An arginine on one helix of the target, a transposase, stood at the center of this binding site, where the antibody Fv met it with both an aromatic ring and backbone hydrogen bonds. Nearby lay a glutamate, a hydrophobic patch and several more arginines. All structures and binding effects described here came from a model that predicts structures, and none was measured in a laboratory.

Target sequence: MSRTLSPVDPDWPCQVKAPGSHDWERTAARWLRDLLPARYAGYSTLNRHPVLLARHAQLQIQHEMRAVRAALQTSRCELPPLGVAETVIENTIRLYAVELEQLGRLARGVRLVGDALVTGGGTHRRR

Starting Fv: VH: QVQLVQSGAEVKKPGASVKVSCKASGYTFDDYSINWVRQAPGQGLEWMGWILPLVDFTNYAQKVQGRVTMTADTSTSTAYMDLRSLRSDDTAVYYCARKSASSRSSALVVWGQGTTVTVSS VL: DIVMTQTPLSLSVTPGQPASISCKSSQSYVLGPDYVSPYWYLQKPGQPPQLLIYKISNRASGVPDRFSGSGSGTDFTLKISRVEAEDVGIYYCMQSDGLIATFGQGTKVEIK

Residues are numbered sequentially along each chain, without an antibody numbering scheme, and the central arginine is target Arg105. Each variant was compared with its parent, the best design up to that point.

## Variant 1: CDR-H1 and CDR-H3

The heavy-chain mutations D31G, Y32A, A101V and R104K came together. Asp31 had rested against target Gly104, Tyr32 against Arg105 and Ala101 against Asp11, while Arg104 had grazed Glu99, Gln102 and Arg105. Predicted affinity fell sharply, and no reliable binding pose emerged. Removing the ring beside target Arg105 may have contributed, but its effect could not be separated from the others.

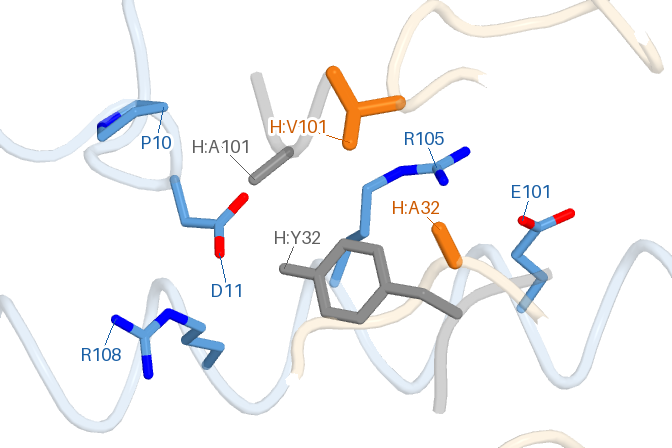
Heavy-chain Y32A and A101V near target Asp11, Glu101, Arg105 and Arg108, with old side chains gray, new ones orange and target residues blue. Dashes in these pictures mark polar contacts in a single prediction; the text goes by what most predictions agree on, which may be fewer bonds.

## Variant 2: CDR-L1

Light-chain Y35S replaced a tyrosine that had brushed target Val98 and Gln102. Computed binding was essentially unchanged, and the parent was kept. The serine made no consistent contact with the target, suggesting that the ring had contributed little in this parent.

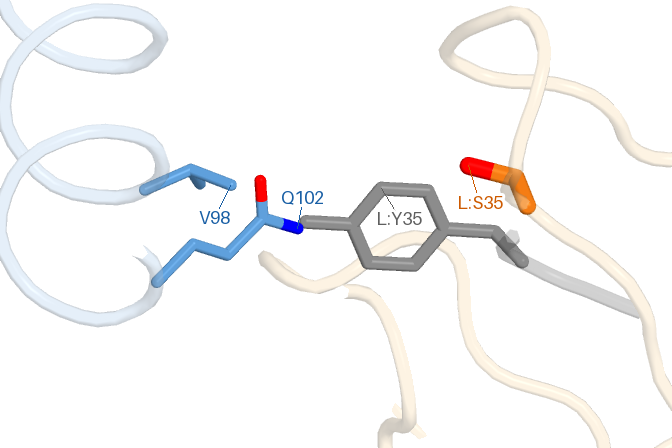
Light-chain Y35S beside target Val98 and Gln102.

## Variant 3: CDR-H3 and CDR-L3

Heavy-chain R98H was paired with light-chain G98D. The arginine had formed a salt bridge with target Asp11, and the glycine had just reached target Val98. The modelled interface deteriorated badly, leaving the Fv's placement uncertain. Histidine, mostly neutral, would be a poor substitute in a salt bridge, and aspartate would bring charge to a hydrophobic surface, so either could have been responsible.

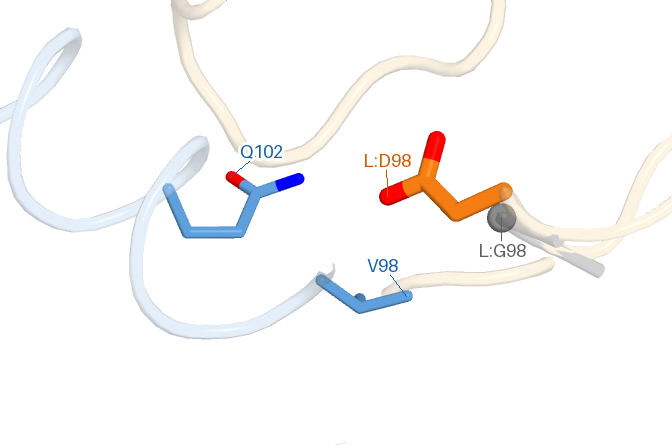
Light-chain G98D, overlaid on the parent's pose, with target Val98 and Gln102.

## Variant 4: CDR-H2 and CDR-L1

This variant combined heavy-chain V55I with light-chain Y35E. Val55 had packed against target Arg69, Leu72 and Leu100, and Tyr35 had lightly touched Val98 and Gln102. Predicted affinity held about level, so the parent stayed. The isoleucine lay against target Ala97 and Leu100, the glutamate grazed Gln102, and heavy-chain Leu54 lost its contact with Leu100. The hydrophobic packing seemed to have shifted without a net benefit.

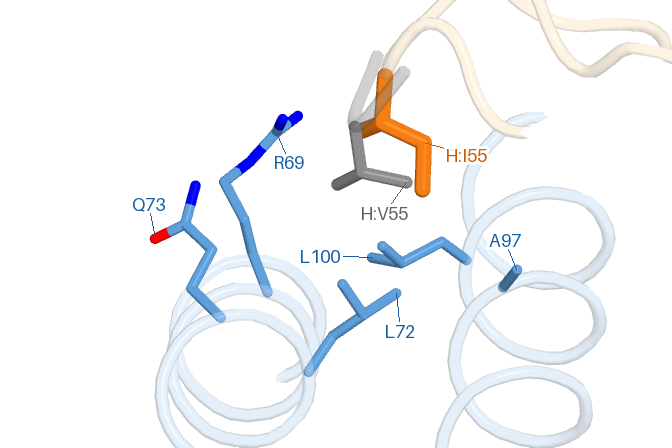
Heavy-chain V55I among target Arg69, Leu72, Gln73, Ala97 and Leu100.

## Variant 5: CDR-H3, CDR-L1 and CDR-L3

Heavy-chain R98K and S103T accompanied light-chain Y35W and L99V. In the heavy chain, Arg98 had paired with target Asp11 and Ser103 had skimmed Gln15. In the light chain, Tyr35 had brushed target Val98 and Gln102, and Leu99 had packed against Arg94 and Val98. Computed binding went down steeply, with no dependable pose. Although each mutation was chemically conservative, the shorter reach of lysine or valine could have weakened an existing contact.

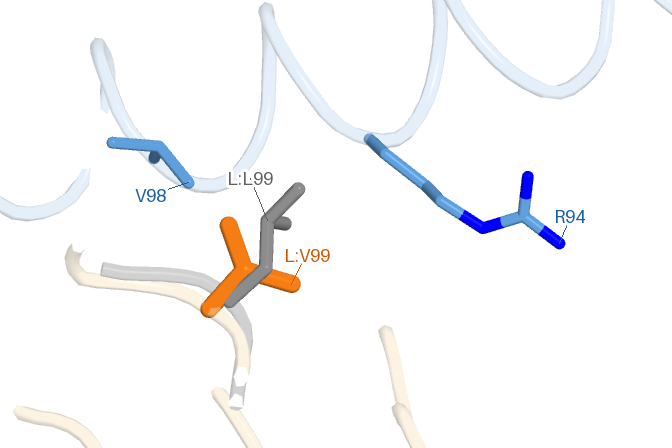
Light-chain L99V, overlaid on the parent's pose, with target Arg94 and Val98.

## Variant 6: CDR-H2

Heavy-chain L54D changed a leucine that had lain against target Arg69 and Leu100. Predicted affinity rose, and this variant became the parent. The aspartate formed a salt bridge with Arg69 while still touching Leu100. As the only mutation, it accounted for the gain, probably because it complemented a positive charge that leucine could only sit beside.

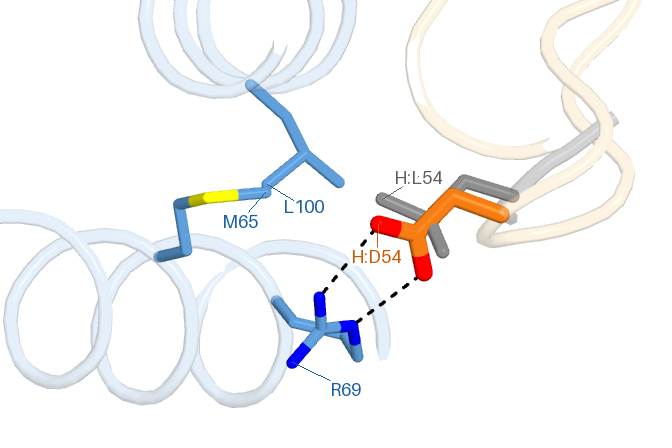
Heavy-chain L54D with target Met65, Arg69 and Leu100.

## Variant 7: CDR-H1 and CDR-H2

Heavy-chain D31S and D54W replaced two aspartates. Asp31 had contacted target Gly104, while Asp54 had bridged to Arg69 and touched Leu100. The variant was expected to be a much weaker binder and could not be placed with confidence. Trading the salt bridge for a bulky ring was a plausible cause, though the loss of Asp31 may also have mattered.

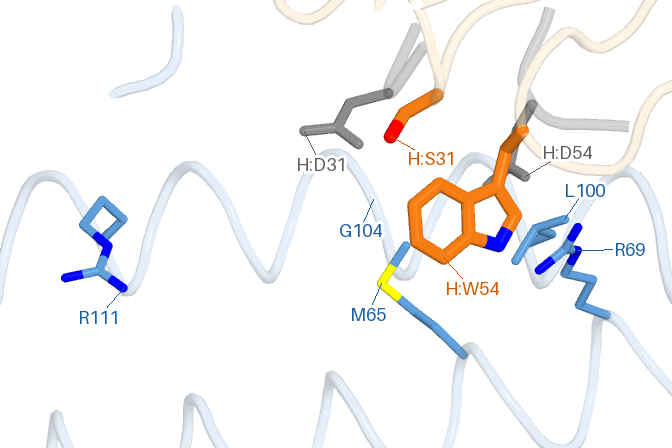
Heavy-chain D31S and D54W with target Met65, Arg69, Leu100, Gly104 and Arg111.

## Variant 8: CDR-H3

Heavy-chain S100E and S102Y altered serines beside target Arg105, which Ser100 had hydrogen-bonded through its backbone and Ser102 had only grazed. Predicted affinity hardly moved, and neither mutation was kept. The glutamate preserved the backbone bond, which needs no particular side chain. The tyrosine packed against target Gln102, Arg105 and Leu106, but light-chain Leu31 and Tyr35 lost their packing against target Val98 and Gln102, respectively. These gains and losses may have cancelled.

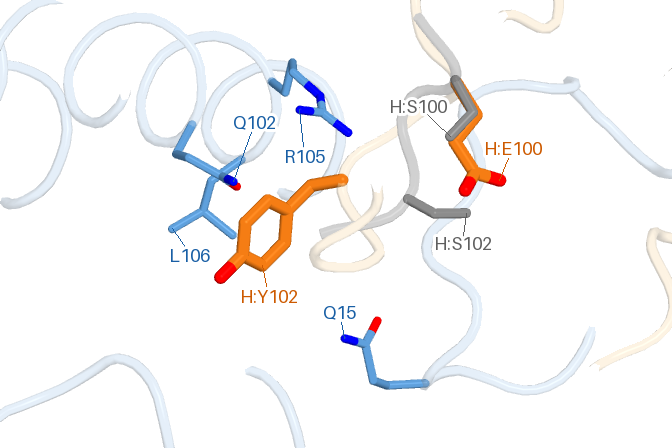
Heavy-chain S100E and S102Y with target Gln15, Gln102, Arg105 and Leu106.

## Variant 9: CDR-H1, CDR-H3 and CDR-L3

Heavy-chain G26S, Y32M and S102G were joined by light-chain G98H. Tyr32 had packed against target Arg105 and Arg108. The other contacts had been faint: heavy-chain Gly26 with target Arg108, Ser102 with Arg105, and light-chain Gly98 with Val98 and Glu101. The modelled interface improved, and all four mutations passed into the new parent.

Heavy-chain Ser26 still grazed target Arg108, Met32 lay against Arg105, and Gly102 made a backbone-to-backbone hydrogen bond with Cys14. Light-chain His98 packed against target Val98. Elsewhere, heavy-chain Trp50 gained contact with target Glu101, and Ala101 gained a backbone bond to Asp11 and packing against Arg105. Heavy-chain Ser33 lost its backbone bond to Glu101, and light-chain Leu31 and Tyr35 lost their packing against Val98. Glycine's flexibility may have let CDR-H3 settle better, but no mutation was tested alone.

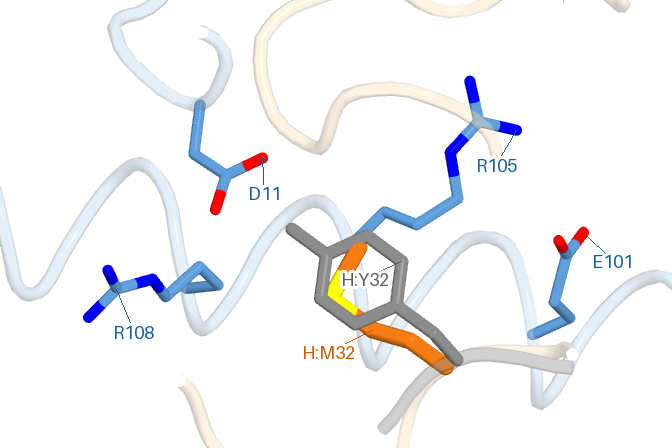
Heavy-chain Y32M with target Asp11, Glu101, Arg105 and Arg108.

## Variant 10: CDR-H2

Heavy-chain L52N replaced a leucine that had rested on target Leu100 and Glu101. Predicted affinity decreased greatly, and the complex had no trustworthy pose. Asparagine is close to leucine in size but polar, so this spot against the target helix probably depended on hydrophobic packing.

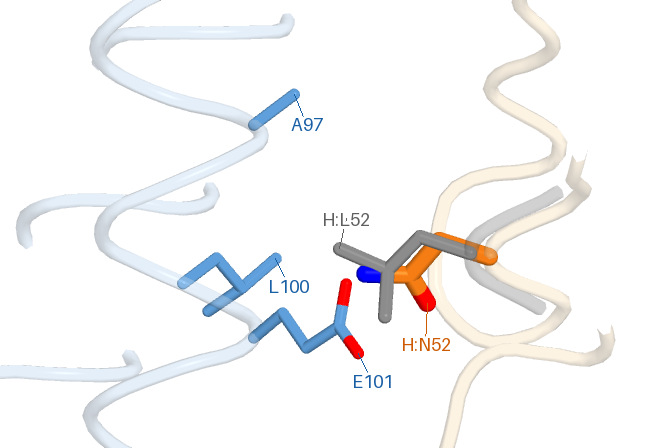
Heavy-chain L52N facing target Ala97, Leu100 and Glu101.

## Variant 11: The heavy-chain CDRs

The heavy chain received M32H, F57E, K99Y and S103V. Met32 had touched target Arg105, and Phe57 had covered Ile93, Arg94 and Ala97. Lys99 had formed a salt bridge with target Glu101 while lying against Arg105, to which the Ser103 backbone was hydrogen-bonded. Computed binding went far down, without a well-defined pose. Likely contributors included the charge placed on a largely hydrophobic patch and the removal of Glu101's positive partner.

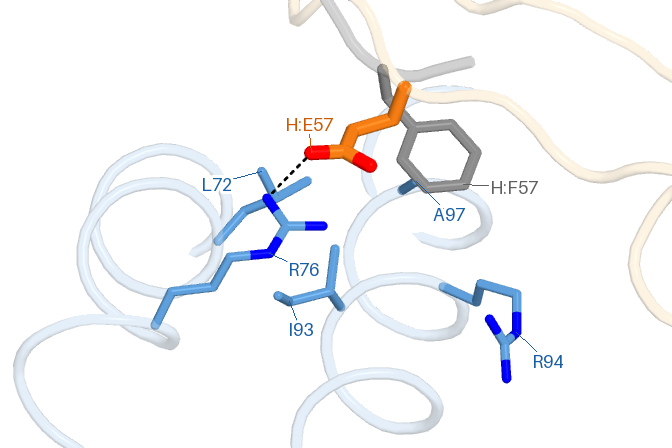
Heavy-chain F57E with target Leu72, Arg76, Ile93, Arg94 and Ala97.

## Variant 12: CDR-H1 and CDR-L3

Heavy-chain M32F came with light-chain H98G, a return to the starting glycine. The methionine had packed against target Arg105 and the histidine against Val98. Predicted affinity increased, and both mutations were carried forward.

Phe32 reached both target Arg105 and Arg108, while the glycine only brushed Val98. Light-chain Tyr35 regained its packing against Val98, and heavy-chain Ala101 lost its packing against Arg105. An aromatic face suits the flat, charged end of an arginine, which could explain the gain, although removing the histidine may also have made room for Tyr35.

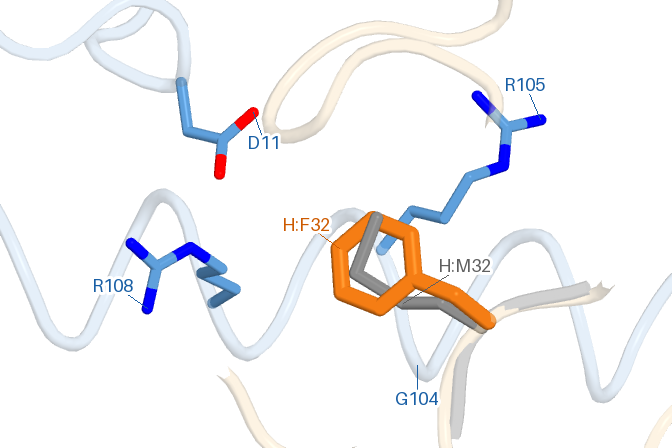
Heavy-chain M32F with target Asp11, Gly104, Arg105 and Arg108.

## Variant 13: The heavy-chain CDRs and CDR-L1

Heavy-chain Y27E, D54K and K99Y were combined with light-chain L31V. Tyr27 had leaned on target Arg108, Asp54 and Lys99 had formed salt bridges with Arg69 and Glu101, and Leu31 had lacked a stable target contact. The result was a large fall in predicted affinity.

Heavy-chain Glu27 paired with target Arg111, but both of those earlier bridges were gone. Lys54 touched target Met65 and Leu100 and made a backbone bond to Arg69, yet put its own positive charge near that arginine. Tyr99 packed against target Glu101 and Arg105, while light-chain Val31 remained unengaged. Glu101 also lost its hydrogen bond from heavy-chain Ser33 and its contact with Trp50. Poorer charge matching probably outweighed the new contacts.

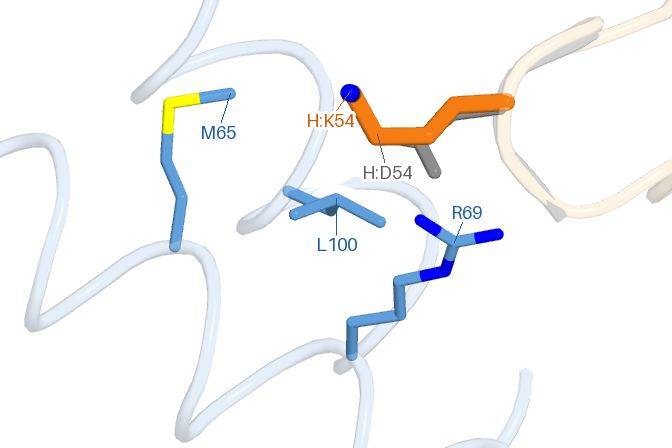
Heavy-chain D54K with target Met65, Arg69 and Leu100.

## Variant 14: CDR-H2 and CDR-L1

Heavy-chain V55Y was tested with light-chain L31V. Val55 had nestled among target Arg69, Leu72, Gln73 and Leu100, whereas Leu31 had made no lasting contact. The modelled interface deteriorated markedly. The tyrosine hydrogen-bonded to Arg69 and packed against it and Leu100, but missed Leu72 and Gln73. Heavy-chain Asp54 lost contact with target Leu100, and Leu52 gained contact with Ala97. Since light-chain Val31 also made no lasting contact, the tyrosine's bulk seemed the likelier cause.

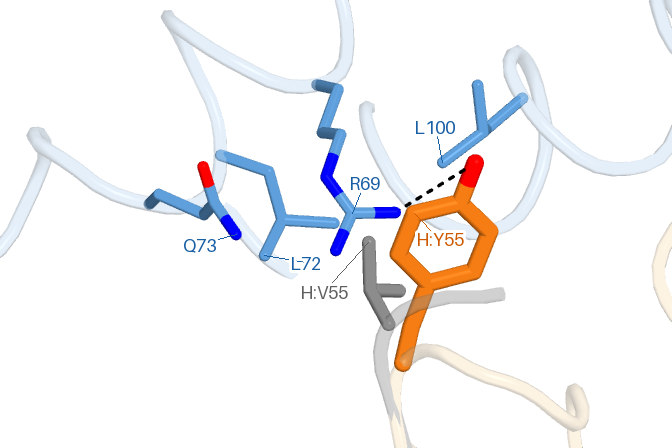
Heavy-chain V55Y among target Arg69, Leu72, Gln73 and Leu100.

## Variant 15: CDR-H1 and CDR-H3

Heavy-chain S33H and S100E were made together. Ser33 had touched and hydrogen-bonded to target Glu101, and the Ser100 backbone had bonded to Arg105. Computed binding went down severely, and no convincing pose was found. S100E had been tolerated in variant 8, albeit in a different background, so suspicion fell mainly on histidine crowding target Glu101.

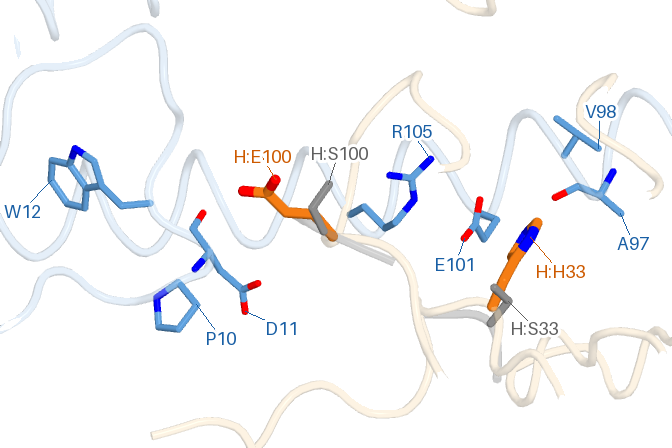
Heavy-chain S33H and S100E, overlaid on the parent's pose, with target Asp11, Ala97, Val98, Glu101 and Arg105.

## Variant 16: CDR-H2 and CDR-L1

Heavy-chain W50L was paired with light-chain D34L. The tryptophan had spanned target Ala97, Val98 and Glu101, and the aspartate had skimmed Gln102. The variant was expected to bind about as well as the parent, which was retained.

Heavy-chain Leu50 made no consistent contact, while light-chain Leu34 packed against target Gln102. Heavy-chain Ser33 traded its packing against target Glu101 for a backbone hydrogen bond, and Arg104 lost its salt bridge to Glu99 and its packing against Gln102. The contacts did not explain why these losses cost so little.

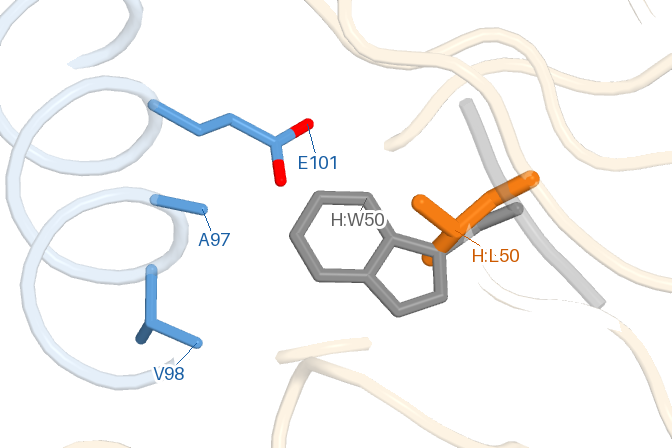
Heavy-chain W50L with target Ala97, Val98 and Glu101.

## The best design

Variant 12 ranked best overall, with predicted affinity far above that of the starting Fv and a confidently modelled interface. It differed from the start by heavy-chain G26S, Y32F, L54D and S102G, and its light chain was unchanged.

Final Fv: VH: QVQLVQSGAEVKKPGASVKVSCKASSYTFDDFSINWVRQAPGQGLEWMGWILPDVDFTNYAQKVQGRVTMTADTSTSTAYMDLRSLRSDDTAVYYCARKSAGSRSSALVVWGQGTTVTVSS VL: DIVMTQTPLSLSVTPGQPASISCKSSQSYVLGPDYVSPYWYLQKPGQPPQLLIYKISNRASGVPDRFSGSGSGTDFTLKISRVEAEDVGIYYCMQSDGLIATFGQGTKVEIK

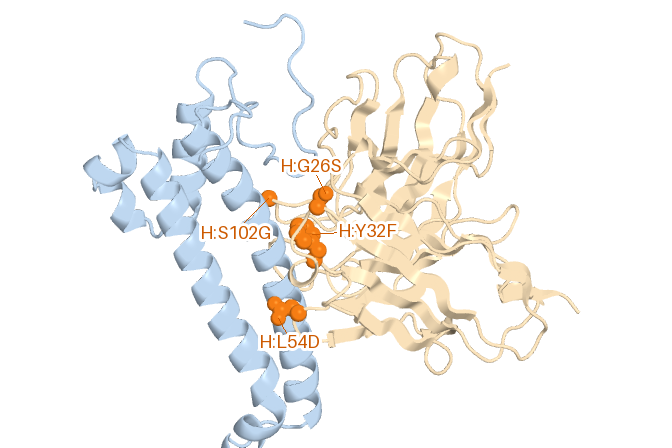
The whole final complex, with the target pale blue, the binder pale orange and side chains that differ from the start as orange spheres.

## What the predictions favored

The predictions favored an interface carried mostly by the heavy chain. The clearest preferences, each supported by a single mutation, were aspartate at heavy-chain position 54, opposite target Arg69, and a hydrophobic leucine at position 52, against Leu100 and Glu101.

Evidence from combined mutations was less certain. In the heavy chain, it pointed to an aromatic ring at position 32 against target Arg105 and Arg108, a compact aliphatic side chain at 55 against Leu100, and phenylalanine at 57 over Ile93, Arg94 and Ala97. It also favored keeping heavy-chain Arg98 opposite target Asp11, and Lys99 with the small Ser33 opposite Glu101. CDR-H3 held target Arg105 largely through its backbone, with glycine at position 102 in the best design.

Heavy-chain position 50 and light-chain positions 34 and 35 accepted some substitutions with little predicted effect. The changes to avoid, on these predictions, were a polar residue at heavy-chain position 52, bulky rings at 33, 54 or 55, positive charge facing target Arg69, and loss of the salt bridges to target Asp11 and Glu101.